# Editing a nanobody against a DUF6922 domain-containing protein

Target, a DUF6922 domain-containing protein from Marinilabiliaceae (possibly one domain of it): MNTEAAKIRPNVSRRAFWDIDYNTIDWENNSQYLIIKVIERGKLQDLFELIKYYGKEKIKKELIGAQKLPQRTFDFARTYFAVNKEDFQCSISRL

Starting nanobody: QVQLVESGGGLVQPGGSLRLSCAASGFTFRDRVMSWVRQAPGEGFEWVSSILGDVVASDGDSAKGRFTTSRDDAKNTLYLQMSNLQPEDTGVYYCATSDPNNEIGTFDSWGQGTQVTVSS

The two are predicted to dock like this:
Amino acid sequence: MNTEAAKIRPNVSRRAFWDIDYNTIDWENNSQYLIIKVIERGKLQDLFELIKYYGKEKIKKELIGAQKLPQRTFDFARTYFAVNKEDFQCSISRL
Amino acid sequence: QVQLVESGGGLVQPGGSLRLSCAASGFTFRDRVMSWVRQAPGEGFEWVSSILGDVVASDGDSAKGRFTTSRDDAKNTLYLQMSNLQPEDTGVYYCATSDPNNEIGTFDSWGQGTQVTVSS
């Protein structure tokens, strides 16, 4: 048994998750929500941990496909992935 | 005192290649996020890439596949290998460093930049 290799969760800090139970996070089934939380409130190091876990392409697809994005996350995704605003499916005015 | 010194820029023809280097000092290089950021004439800054350890985060479709970011922690040096350069790649290329504990999108220190000009 290889416990280091068997751990299938990113080494992401608790900073973005101050309002929920960090130890119960399901990284496989909540990827879009968790990616947005890290971009909104996480450390720069946490972004790299997300990239290691999900891959750049999955993160890009999750952000482009979101129904709702906070303004800061939208601006980050445009700049960081150089994605045209027309490629996003979200409404920023939506709660 | 943090110092970042870019080099390797110059004038190249379209389709050419350049390798940019950034010599870093005054901090523990292996622990920092290192980034390349560029600015075309009359434009804002464009995030080219960032690297922490051996994980590279790079931007957008226009540079995808043509640029490779790497670092040599033993030499305290950040690299950008650029290939198939196009006139749109013309600009000043800056090296920047960030504390991994900072908010996403924060750059703590910048170099003075190295000019890349792609012109026939």

The site is largely helical, with a hydrophobic surface around target Leu44, Phe48, Phe76 and Tyr80 and basic residues nearby. The nanobody covers it with Val33 of CDR1, framework Trp47 and several CDR2 side chains, while CDR3 supplies hydrogen bonds and the hydrophobic Ile104. Numbering is sequential along each chain, not by an antibody scheme.

All structures and outcomes here are computed predictions, and none has been measured. Every edit is to the nanobody and is made on the current lead, initially the starting design.

## 1. Asn102→Leu and Ile104→Phe

With Asn102→Leu and Ile104→Phe in CDR3, predicted affinity decreases. In the current lead, Asn102 forms a main-chain hydrogen bond with target Leu44, and Ile104 nestles among target Val38, Ile39, Lys43, Leu44, Leu47 and Phe76. A phenyl ring may fit poorly there, but the design has no reliable pose to confirm this.

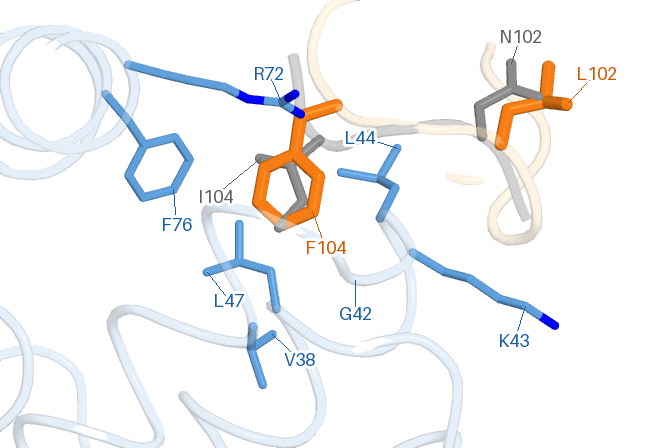
Ile104→Phe and Asn102→Leu, with old side chains gray, new ones orange and target residues, including Val38, Leu44 and Phe76, blue. These views use one predicted model apiece and draw its polar contacts as dashes; the text goes by what most predictions agree on, which may be fewer bonds.

## 2. Gly53→Arg and Ala57→Thr

The CDR2 edits Gly53→Arg and Ala57→Thr leave predicted affinity about the same and are not kept. Position 53 makes no lasting contact before or after. Thr57 retains alanine's contacts with target Phe48 and Tyr80 and also reaches Ile51, without evident benefit.

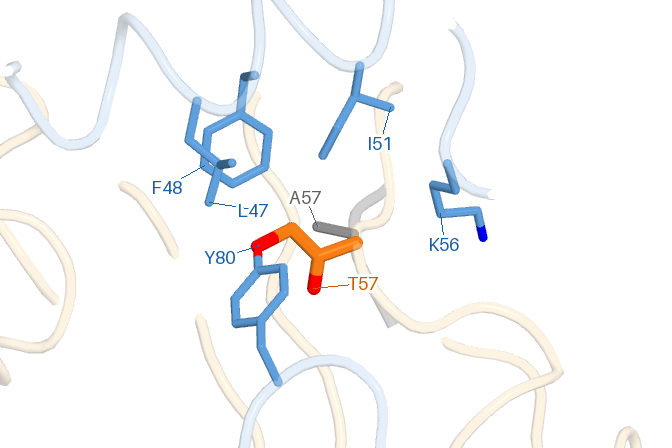
Ala57→Thr beside target Phe48, Ile51 and Tyr80.

## 3. Ala57→Thr and Glu103→Asp

Combining Ala57→Thr with Glu103→Asp scores about level with the current lead, which stays. Thr57 still rests against target Phe48 and Tyr80. In CDR3, Asp103 turns a glancing contact with target Arg15 into a salt bridge, and binder Ser58 gains contact with target Phe81. Lost interactions with target Val38, Lys56 and Lys60 may offset these gains.

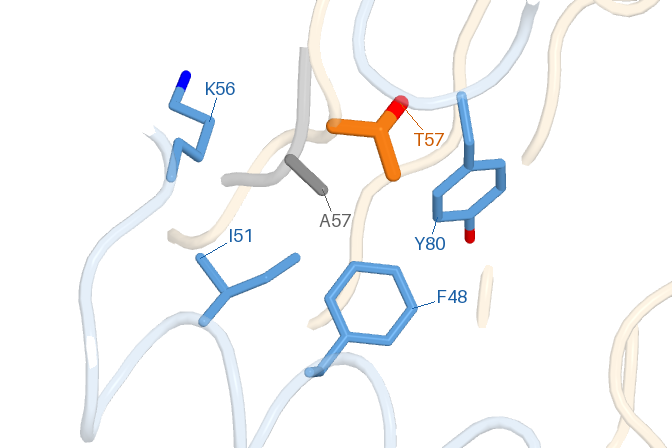
Ala57→Thr with target Phe48, Lys56 and Tyr80.

## 4. Ser50→Arg and Ser98→Thr

The design carrying Ser50→Arg and Ser98→Thr is predicted to bind far more weakly. Ser50 in CDR2 and Ser98 in CDR3 only graze target Phe48 and Leu44, respectively. The new arrangement is uncertain, but a long, charged arginine plausibly suits this hydrophobic surface poorly.

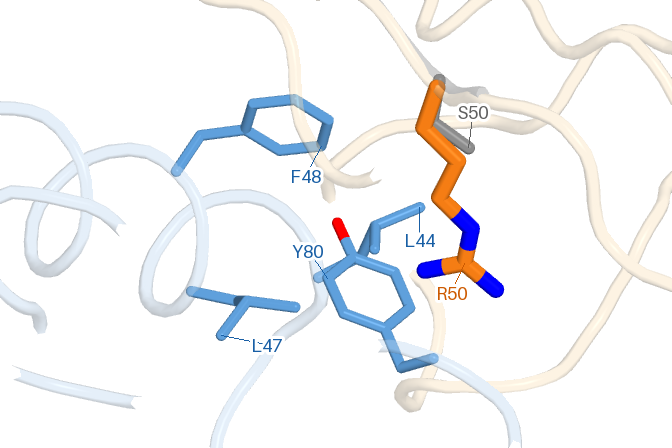
Ser50→Arg near target Leu44, Phe48 and Tyr80.

## 5. Val33→Thr and Asp59→Glu

After Val33→Thr and Asp59→Glu, the modelled interaction gets weaker. Val33 lies against target Leu44 and Phe48, while Asp59 in CDR2 brushes target Thr79, Tyr80 and Phe81. Threonine may put a hydroxyl where a methyl is preferred, although no dependable structure shows which edit matters.

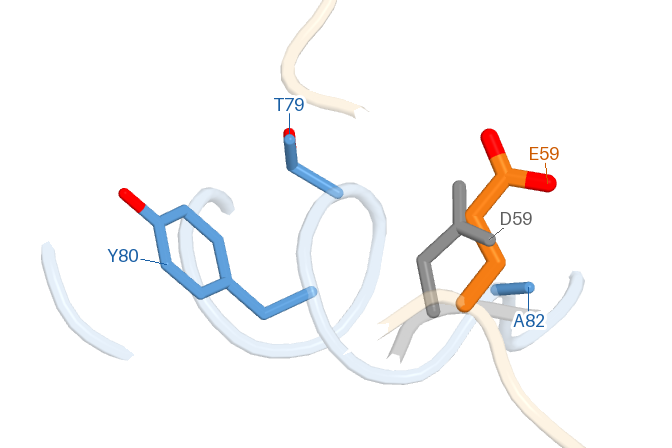
Asp59→Glu beside target Thr79, Tyr80 and Ala82.

## 6. Ser50→Gln and Pro100→Met

Predicted affinity is essentially unchanged by Ser50→Gln and Pro100→Met, and neither is retained. Gln50 leans on target Tyr80 and hydrogen-bonds to it. In CDR3, Met100 lies against target Gln45 and keeps proline's main-chain bond to it, but loses the one to Leu44. Binder Ser58 also loses its bond to target Lys56, so gains and losses may cancel.

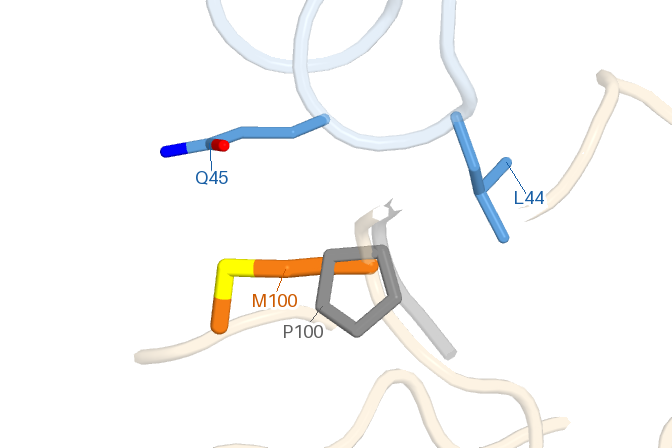
Pro100→Met with target Leu44 and Gln45.

## 7. Val55→Ile and Asn101→Gln

With Val55→Ile in CDR2 and Asn101→Gln in CDR3, the design roughly ties the current lead and is set aside. Ile55 stays on target Phe48, exchanging Lys52 for Ile51. Gln101 preserves hydrogen bonds to target Arg15 and Lys43 and adds one to Gln45. Possibly balancing this, binder Asp61 loses its salt bridge to target Lys60, and Ile104 its contact with target Val38.

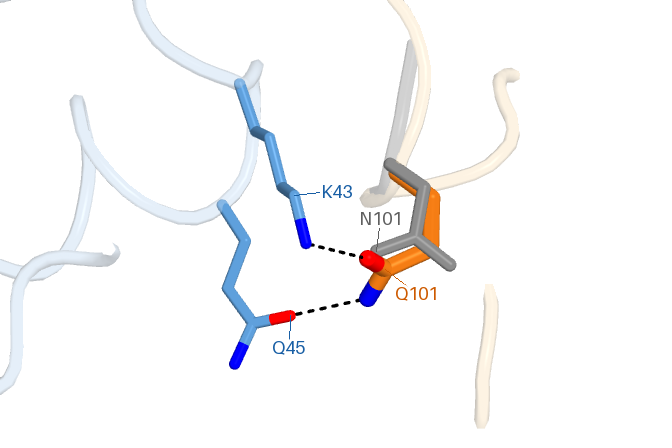
Asn101→Gln beside target Lys43 and Gln45.

## 8. Val56→Trp and Asn102→Tyr

Introducing Val56→Trp and Asn102→Tyr makes the design far inferior by the score. Val56 in CDR2 scarcely reaches target Ile51, and Asn102 bonds to target Leu44 through its backbone. The large rings might disturb the binder's loops, but the complex cannot be placed with confidence.

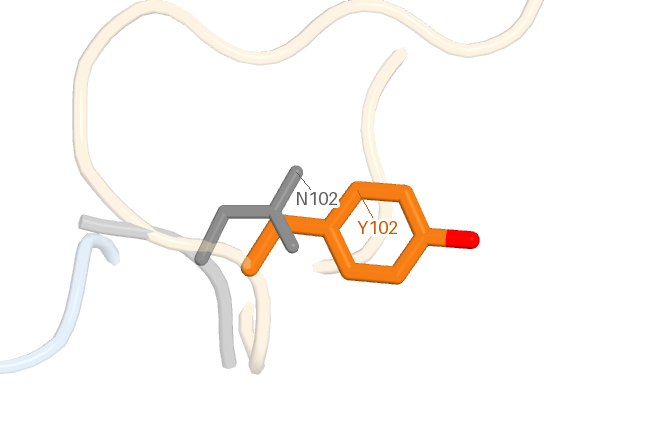
Asn102→Tyr, with no target residue near enough to draw.

## 9. Asn101→Leu and Ile104→Gly

Predicted affinity decreases sharply with Asn101→Leu and Ile104→Gly. Leucine's side chain cannot replace asparagine's hydrogen bond to target Lys43, and glycine has nothing to fill the pocket around target Val38, Ile39 and Phe76. Either loss could explain the result, and no clear binding mode emerges.

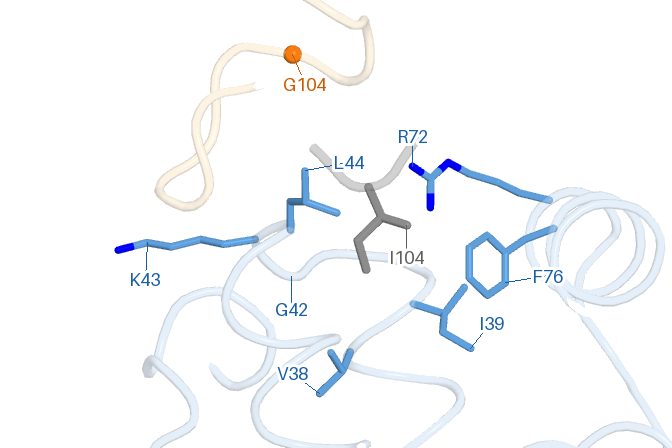
Ile104→Gly, overlaid on the earlier design's pose, among target Val38, Ile39 and Phe76.

## 10. Ser50→Asp and Pro100→Arg

The pair Ser50→Asp and Pro100→Arg scores below the current lead. Aspartate brings charge close to target Phe48, while removing proline may loosen the backbone that bonds to target Leu44 and Gln45. Both explanations are tentative because the new pose is unresolved.

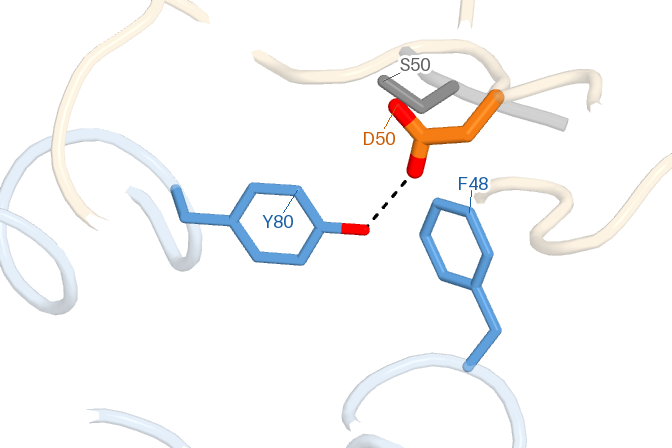
Ser50→Asp near target Phe48 and Tyr80.

## 11. Ala57→Tyr and Ser98→Tyr

With Ala57→Tyr and Ser98→Tyr, the modelled interaction gets much weaker. Ala57 sits against target Phe48 and Tyr80, and Ser98 just reaches target Leu44. Tyrosine may be too bulky at either position, though the new contacts cannot be established.

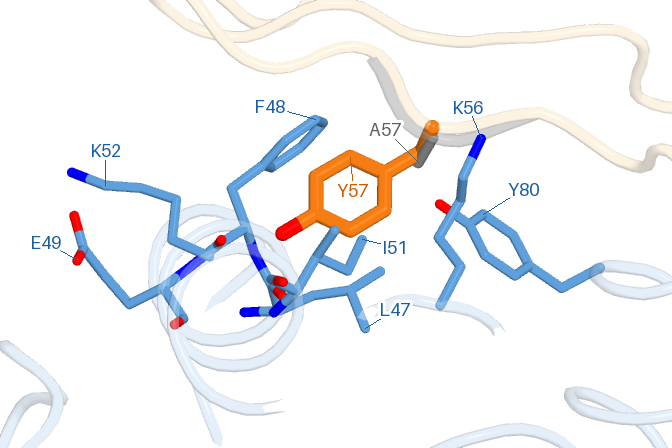
Ala57→Tyr, overlaid on the earlier design's pose, with target Phe48, Ile51 and Tyr80.

## 12. Asp54→Gly and Val55→Asn

The design with Asp54→Gly and Val55→Asn in CDR2 is predicted to bind far more tightly and becomes the current lead. Neither new residue holds a steady contact, and valine's packing on target Phe48 and Lys52 disappears. Binder Ala57 also leaves target Phe48 and Tyr80, and binder Leu52 leaves target Gln45.

Framework Trp47, however, gains contacts with target Leu44 and Leu47 and a main-chain hydrogen bond to Thr79. Glycine and asparagine both suit tight turns, so a reshaped CDR2 may let the framework settle closer. Neither edit can be credited alone.

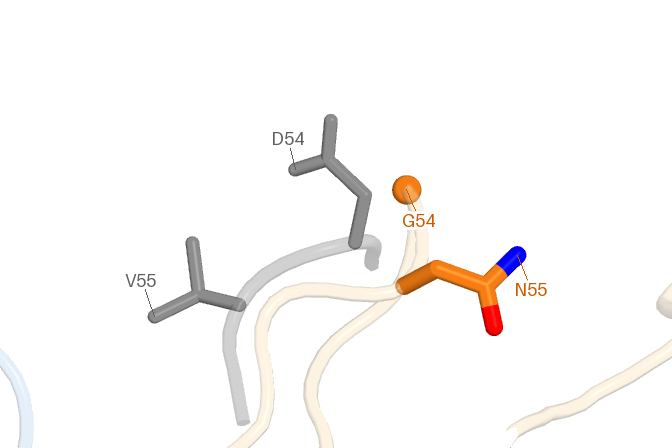
Val55→Asn and Asp54→Gly, with the old binder overlaid on the new pose and no target residue near enough to draw.

## 13. Val33→Trp and Ile104→Tyr

Together, Val33→Trp and Ile104→Tyr score far below the current lead. Val33 already meets target Leu44 and Phe48, and Ile104 occupies the pocket by target Val38 and Phe76. Aromatic replacements may overfill these spaces, although no trustworthy pose results.

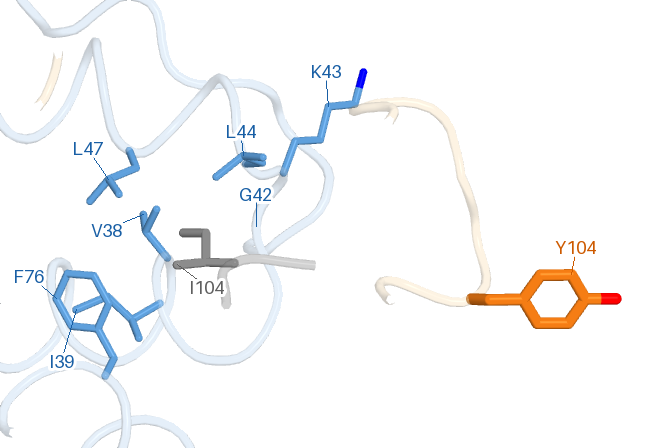
Ile104→Tyr, overlaid on the earlier design's pose, among target Val38, Leu47 and Phe76.

## 14. Ser50→Glu and Ser98→Asn

Ser50→Glu with Ser98→Asn greatly decreases predicted affinity. Glu50 keeps serine's contact with target Phe48 and adds packing and a hydrogen bond with Tyr80, while Asn98 now presses on target Leu44. However, binder Trp47 loses target Leu44 and Leu47, and binder Ser58 loses target Phe48. The larger polar groups may displace better packing and be costly to bury.

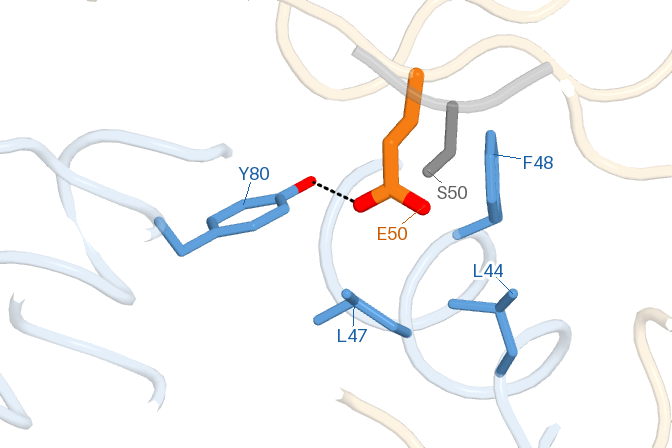
Ser50→Glu with target Leu44, Leu47, Phe48 and Tyr80.

## 15. Asn102→Leu and Glu103→Asp

With Asn102→Leu and Glu103→Asp, the nanobody is predicted to bind much more weakly. Leu102 keeps the main-chain bond to target Leu44, and the salt bridge from position 103 moves from target Arg72 to Arg15. These contacts do not explain the decline. Since design 3 tolerates Asp103, suspicion falls on replacing Asn102, which may support the loop's shape.

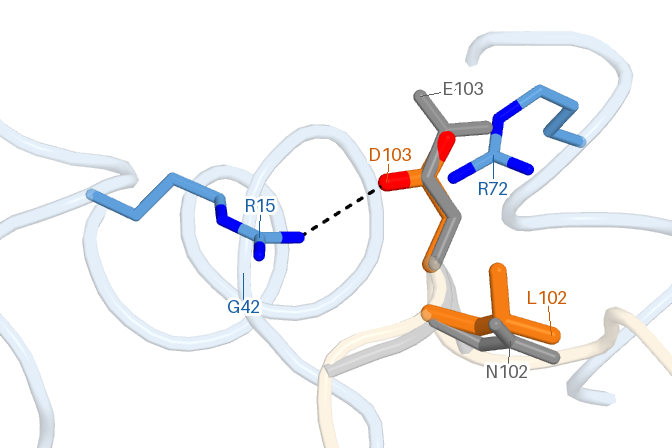
Asn102→Leu and Glu103→Asp near target Arg15, Gly42 and Arg72.

## 16. Ser98→Ala and Glu103→Asp

Predicted affinity increases with Ser98→Ala and Glu103→Asp, and both are carried forward. Asp103 again pairs with target Arg15 instead of Arg72. Ala98, like serine, only skims target Leu44, but shedding a hydroxyl may suit that nonpolar neighbor. Neither edit is tested alone, so the gain belongs to the pair.

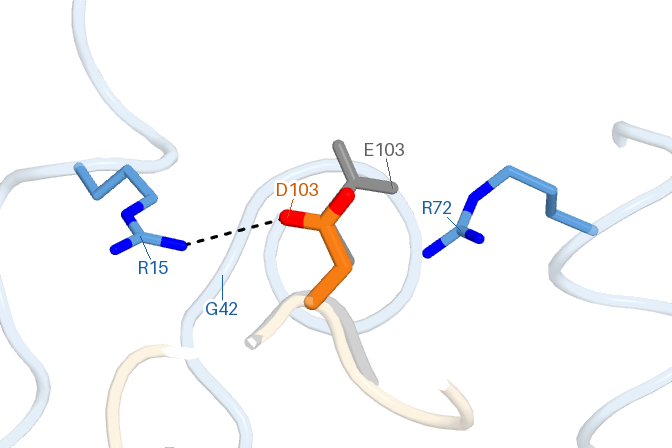
Glu103→Asp with target Arg15, Gly42 and Arg72.

## 17. Pro100→Leu and Ile104→Leu

The design bearing Pro100→Leu and Ile104→Leu is far inferior to the current lead by the score. Pro100 rests on target Gln45 and bonds to the backbone of target Leu44 and Gln45, while Ile104 fills the hydrophobic pocket. Lost rigidity at 100 or altered branching at 104 could be responsible, but the new geometry is uncertain.

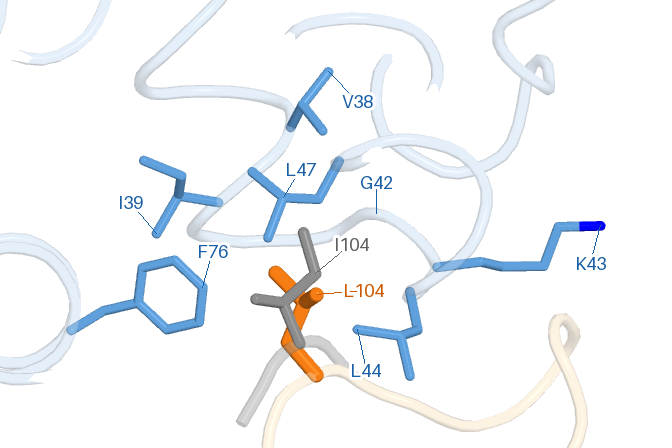
Ile104→Leu among target Val38, Ile39, Leu47 and Phe76.

## The resulting design and the target's preferences

Design 16 is the best overall and is predicted to bind far more tightly than the start, with a confidently modelled interface. It carries Asp54→Gly, Val55→Asn, Ser98→Ala and Glu103→Asp.

Final sequence: QVQLVESGGGLVQPGGSLRLSCAASGFTFRDRVMSWVRQAPGEGFEWVSSILGGNVASDGDSAKGRFTTSRDDAKNTLYLQMSNLQPEDTGVYYCATADPNNDIGTFDSWGQGTQVTVSS

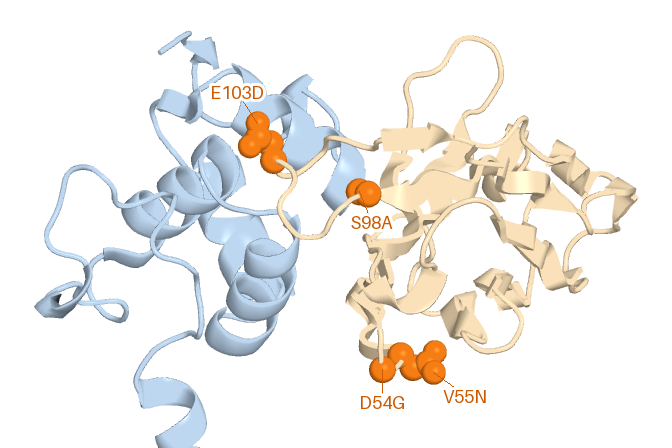
The whole final complex, with the target pale blue, the binder pale orange and side chains that differ from the start as orange spheres.

The predictions favor a closely fitted hydrophobic center. Binder Val33, Trp47 and Leu52 cover target Leu44, Leu47, Phe48 and Tyr80, and binder Ile104 fills the pocket by target Val38, Ile39 and Phe76. Around this center, binder Pro100, Asn101 and Asn102 provide hydrogen bonds, largely through the backbone. Acidic side chains meet the basic rim, with binder Asp61 pairing with target Lys56 and Lys60, and binder Asp103 with target Arg15.

On the binder, the predictions also favor turn-compatible residues at 54 and 55, small side chains at 57 and 98, and an uncharged one at 50. They disfavor charge at 50, added aromatic bulk, and replacement of Val33, Asn102 or Ile104, although each of these cautions rests on paired edits.